The target was the UPF0102 protein F2814_03425 from Actinomycetota.

Target sequence: MPTVKKNNKVLGAFGEEVIVKELISKNFEIIERNWRIREGEIDIIALSPDGFFSFVEVKTRSSLAFGHPFEAITPVKAQRLQRLALAWLATHKCLGCDYRIDIAAVLIDSSGGFSTEYRVGVL

Starting minibinder sequence: DNPNELVPRSYAIMLLRVMFKFFFGEPMSQKEQDKYFKDYKGKEITNGEAEKIFKVAYKRYKAQ

Structure prediction before any mutation:
């Protein structure tokens, strides 16, 4: 099996575009993308129609050779995502705002298609 | 990622076909495929070469 390029920038950007389109179709407002500080990056920050912020990490893979994208999420990575979300909320004077941490997976399969999976509230 | 790592050219083509359809709403034609891969003729290409090809399509998408 060809090696999945988890750091390929265009493949990652494709996955983010896919998830952005899905969020918009569900009436989320995209607030910011690729927000970066020294400690890391948040891929998508969206406001739900119900008034909470979703901080979304997108994992894109082009093969199952490295396991399912959700199997790569560790407690350390989850805690880092939460710290980044709180930093963003603080920067925007919204520490008391409702939020959740979500993980989206985009998998390009060998048949020439792709699928998505979205997990809410992973913390 | 190692930019010098080799991958099958056919795999890079498959990846571009999937992304192209999403970006532009229609399947990539054989003529377009040949244009994107004209400088990369072997059975294998490097990861760096594949990334360069993908960037051309992505830049076109962002410019529309």
């Amino acid at each position: 099996m060809p090696t999945v390029k988890k750091n390929n920038k265009v493949l990652g950007a494709f996955g983010e575009e896919v998830i952005v389109k899905e969020l918009i179709s569900k009436n989320f407002e995209i607030i910011e993308r690729n927000w970066r500080i020294r400690e890391g990056e948040i891929d998508i920050i969206a406001l739900s129609p119900d008034g909470f912020f979703s901080f979304v990490e997108v994992k894109t893979r082009s093969s199952l050779a490295f396991g399912h994208p959700f199997e790569a999420i560790t407690p350390v990575k989850a805690q880092r995502l939460q710290r980044l979300a709180l930093a963003w909320l603080a920067t925007h004077k919204c520490l008391g705002c409702d939020y959740r941490i979500d993980i989206a997976a985009v998998l390009i399969d060998s048949s020439g298609g792709f699928s998505t999976e979205y997990r809410v509230g992973v913390l | 990622d190692n930019p010098n790592e080799l991958v099958p050219r056919s795999y890079a083509i498959m990846l571009l076909r999937v992304m192209f359809k999403f970006f532009f709403g229609e399947p990539m034609s054989q003529k377009e495929q040949d244009k994107y891969f004209k400088d990369y003729k072997g059975k294998e290409i490097t990861n760096g070469e594949a990334e360069k090809i993908f960037k051309v399509a992505y830049k076109r998408y962002k410019a529309q």

All structures and effects on binding reported here were computed rather than measured.

The binder variant Y11->E/N47->L was predicted to make little difference, and the starting design was retained. In helix 1, Y11 had packed against and hydrogen-bonded to target S62, whereas glutamate lay against target L64 and A65, bonding to the A65 backbone. In helix 3, position 47 exchanged target K5 for F66, while binder M14 reached target L64. Gains and losses may have balanced.

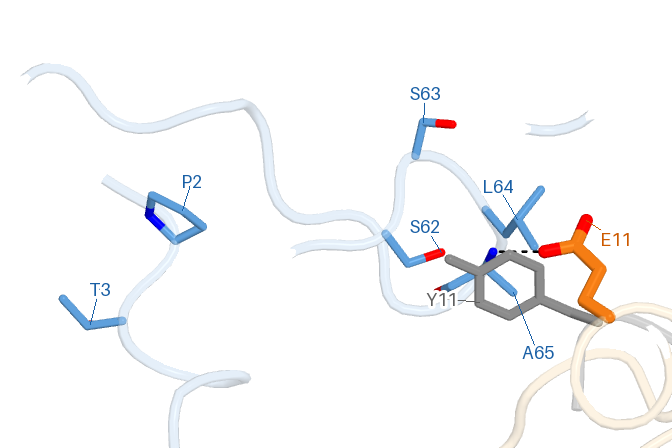
Y11->E near target S62, L64 and A65, with the old side chain gray, the new one orange and target residues blue. In every panel, a dashed line is a polar contact in that particular model; the discussion ignores those that don't recur across predictions.

In the Y11->K/N47->G variant, predicted recognition of the target was far poorer than in the starting design. No reliable complex emerged to show what became of the contacts with target S62 and K5. Glycine may have destabilized helix 3, although the substitutions were not separated.

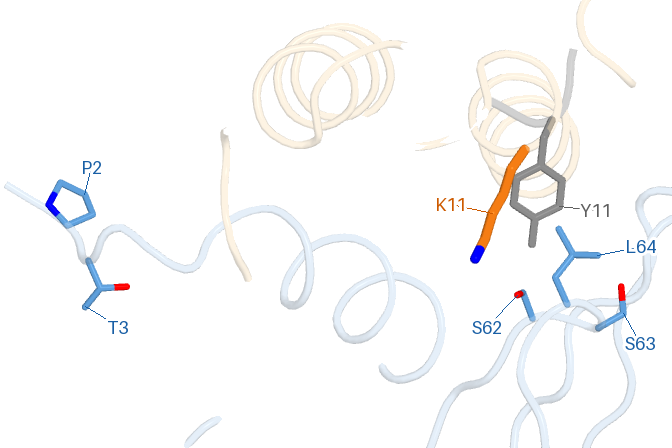
Y11->K near target S62, S63 and L64.

Introducing F22->L/E51->K was expected to weaken binding greatly. Binder F22 had nestled among target F14, E17, V18, K21 and F114, and E51 had hydrogen-bonded to target N8. The variant could not be placed with confidence, but a smaller side chain at 22 and a reversed charge at 51 were both plausible causes.

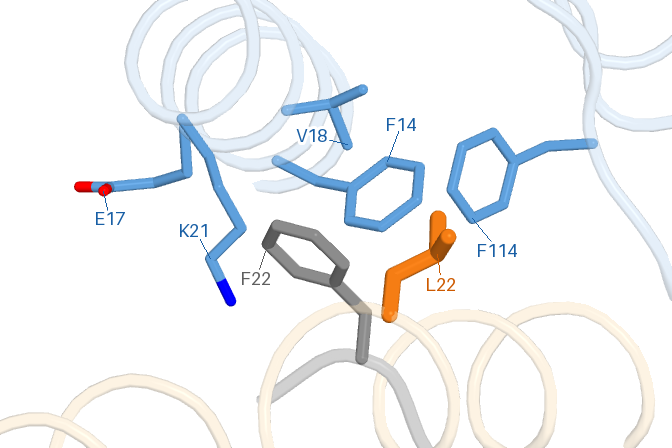
F22->L, laid onto the earlier pose, among target F14, E17, V18, K21 and F114.

N47->A/K55->M was a predicted improvement and became the best design so far. Alanine gave up the contact with target K5, while methionine packed against target V10 as lysine had. Alanine favors helices and methionine suits a nonpolar neighbor, so either could have contributed.

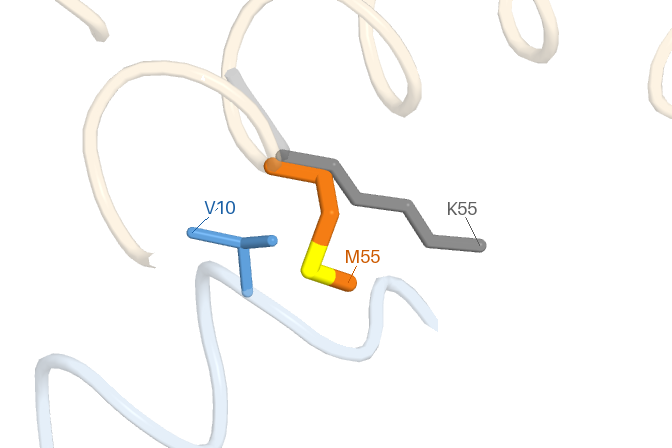
K55->M beside target V10.

With Y11->K/E51->P, modelled recognition fell far below that of the best design so far, and the binding mode was uncertain. Y11 had rested on target M1 through V4 and bonded to S62; E51 had hydrogen-bonded to target N8 and the K9 backbone. Proline lacks the carboxylate and may also have distorted helix 3.

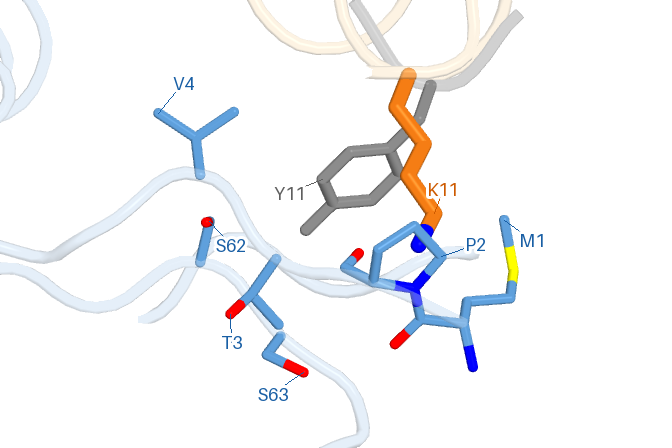
Y11->K, laid onto the earlier pose, near target M1 through V4 and S62.

When Y11->S/V18->W was introduced, predicted binding weakened sharply, leaving no dependable pose. Binder V18 had fitted against target I108, G112, G113 and F114, where a close approach to the glycine backbone probably left little room for tryptophan. Serine also removed the aromatic ring at position 11.

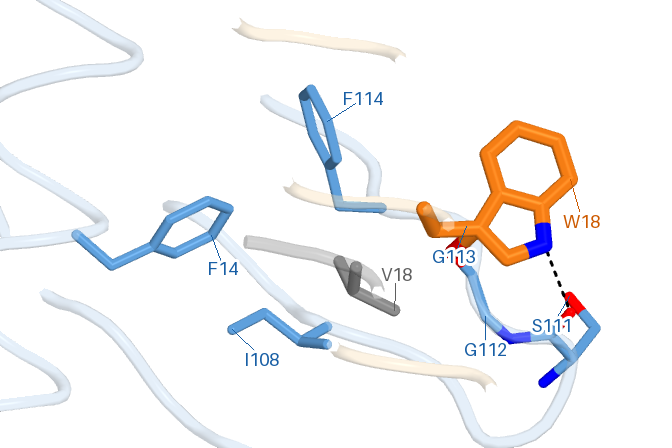
V18->W against target I108, G112, G113 and F114.

L15->N/E51->R was computed to be a major setback. L15 had touched target V4, S62 and I108, and E51 had bonded to target N8 and K9. Without a credible complex the cause remained uncertain, although asparagine is a poor partner for nonpolar side chains and arginine cannot replace glutamate as a hydrogen-bond acceptor.

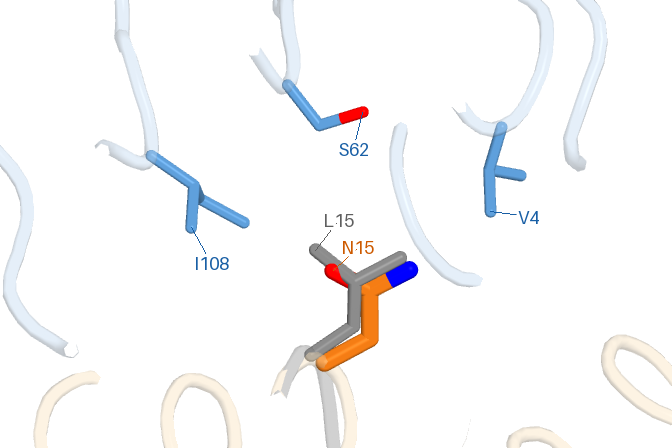
L15->N, laid onto the earlier pose, near target V4, S62 and I108.

In the F22->V/Y58->I variant, predicted recognition was much poorer and no convincing pose was obtained. F22 had occupied the site between target F14 and F114, while Y58 had covered target V10 and A13. The smaller, beta-branched replacements probably covered less surface and suited the helices less well.

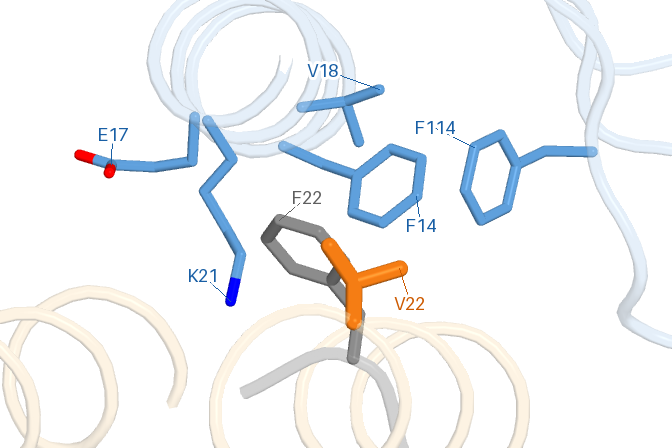
F22->V among target F14, V18 and F114.

Introducing F20->Y/Y58->W was expected to strengthen binding, and both substitutions were carried forward. W58 preserved the packing against target V10 and A13 and extended it to E17, although binder D1 lost target K5. Neither residue at position 20 engaged the target consistently, making the broader indole ring the likelier, though unproven, contributor.

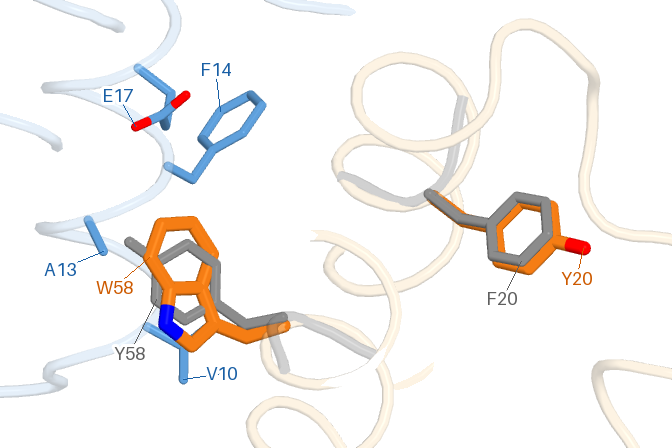
Y58->W and F20->Y with target V10, A13, F14 and E17.

V18->T/M19->A was predicted to be a large step backward, with no trustworthy pose. Binder V18 had met the target patch around I108 and F114, and M19 had lain against target V10, L11 and F14. Adding a hydroxyl at one site and shortening the other presumably eroded this hydrophobic packing.

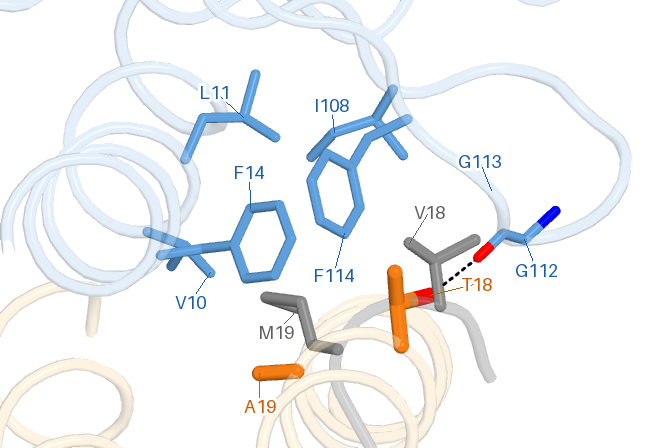
V18->T and M19->A with target V10, L11, F14, I108 and F114.

For M19->I/K62->H, computed recognition was also far poorer. Isoleucine retained target F14 but lost V10 and L11, suggesting that methionine's reach mattered. Histidine only grazed target E17, with which K62 had formed a salt bridge despite lying near target R33, and binder Y61 lost its hydrogen bond to E17. A new contact between binder V18 and target F14 evidently did not compensate.

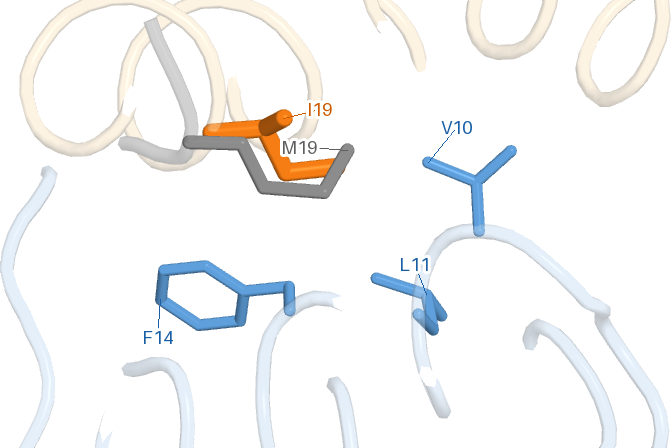
M19->I beside target V10, L11 and F14.

When E5->R/M19->A was introduced, modelled binding weakened greatly. Loop residue E5 had only brushed target P2 and T3, and arginine found no steady partner. Alanine kept only target F14, again implicating the loss of methionine. The binder shifted, gaining contacts with target K9, L11 and F14, but its D1, Y11 and F23 lost interactions with target N7, S62 and F14, respectively.

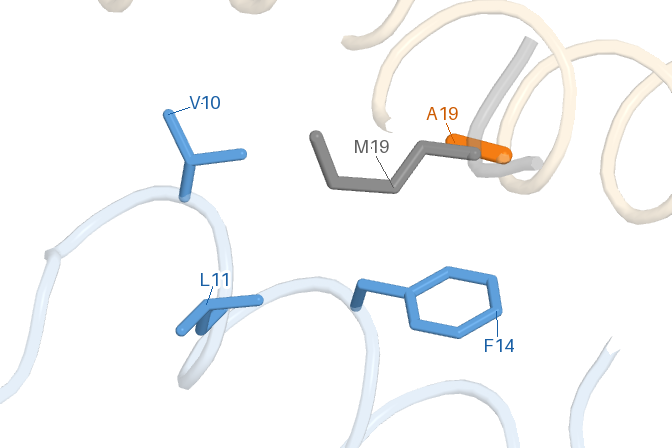
M19->A beside target V10, L11 and F14.

F22->S/F23->T was a severe predicted setback and gave no reliable complex. Both phenylalanines had packed against target F14, with F22 also reaching target E17, V18, K21 and F114. Small polar side chains probably could not cover this largely hydrophobic surface.

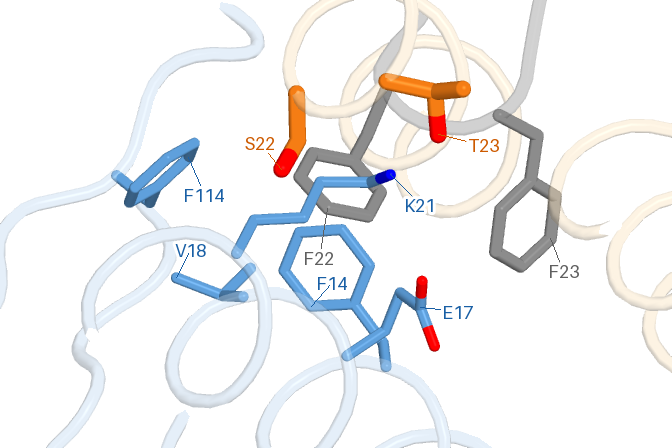
F22->S and F23->T with target F14, E17, V18, K21 and F114.

In the D1->N/L15->W variant, predicted recognition was far below that of the best design so far. Asparagine still touched target N7 but no longer hydrogen-bonded to it. Tryptophan kept leucine's contact with target I108, added L11 and bonded to S62, while binder Y11 lost its S62 bond and M14 reached target L64. These contacts did not readily explain so large a decline.

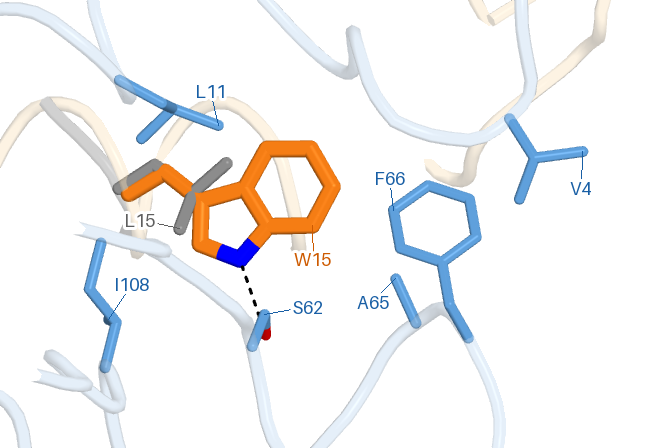
L15->W near target L11, S62 and I108.

Introducing D1->Q/V7->M was expected to leave binding about the same, and neither substitution was kept. Positions 1 and 7 lost their contacts with target N7 and V4, respectively. Perhaps in compensation, binder E51 gained a hydrogen bond to the backbone of target V10, and binder K62 no longer lay near the like-charged target R33.

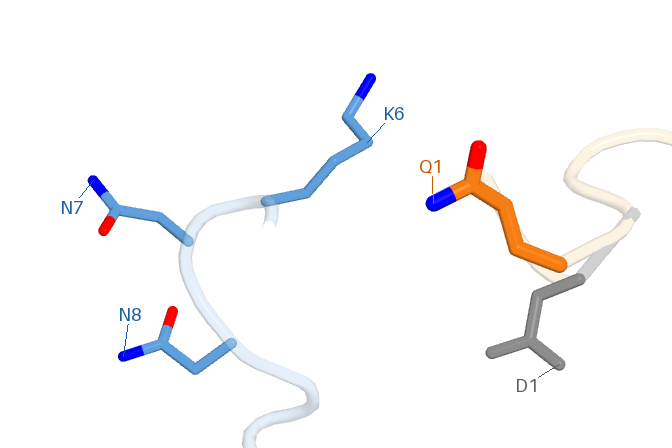
D1->Q near target K6, N7 and N8.

Y11->K/A50->K was a predicted improvement and was adopted. Y11 had packed against target S62 and L64 and bonded to S62 and the S63 backbone, whereas K11 scarcely reached S62. Where A50 had made no lasting contact, K50 hydrogen-bonded to target N8 and the N7 backbone. The pose shifted, bringing binder D1 and E51 to target K6 and A47 to target N7. Closer engagement of this loop probably outweighed the lost tyrosine contacts, suggesting that the earlier Y11->K variants had suffered from their accompanying substitutions or different backgrounds.

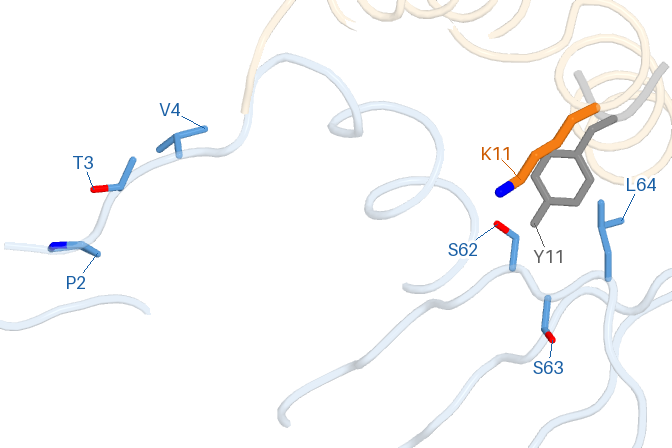
Y11->K near target V4, S62, S63 and L64.

The best design overall carried Y11->K/F20->Y/N47->A/A50->K/K55->M/Y58->W. Its interface was modelled confidently, and its predicted binding was far better than that of the start.

Final sequence: DNPNELVPRSKAIMLLRVMYKFFFGEPMSQKEQDKYFKDYKGKEITAGEKEKIFMVAWKRYKAQ

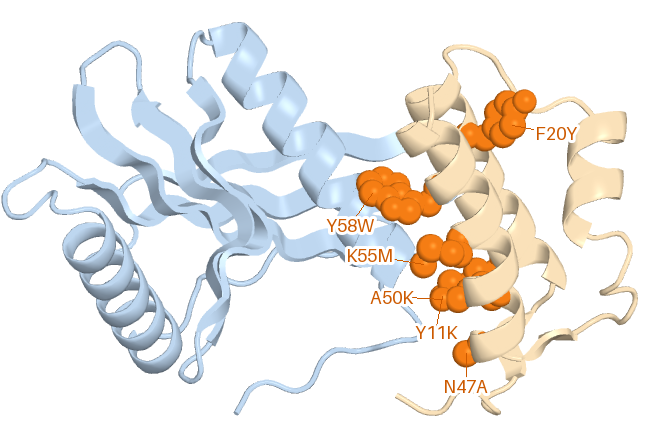
The final complex, with the target pale blue, the binder pale orange and side chains that differ from the start as orange spheres.

Taken together, the predictions favored a hydrophobic face on binder helix 1: M14 and L15 against target I108, a compact V18 against target G112 and G113, a long, flexible M19 across target V10, L11 and F14, and aromatic F22 and F23 around target F14. On helix 3, they favored nonpolar F54, M55 and W58 over target V10, with a donor at 50 and an acceptor at 51 facing the target segment from N7 to V10. Binder Y61 and K62 appeared worth preserving near target E17, whereas position 11 could vary. Although paired substitutions left individual effects uncertain, the predictions argued against shrinking or branching positions 19 and 22, placing bulky or polar residues at 15 and 18, reversing the charge at 51, and introducing glycine or proline into helix 3.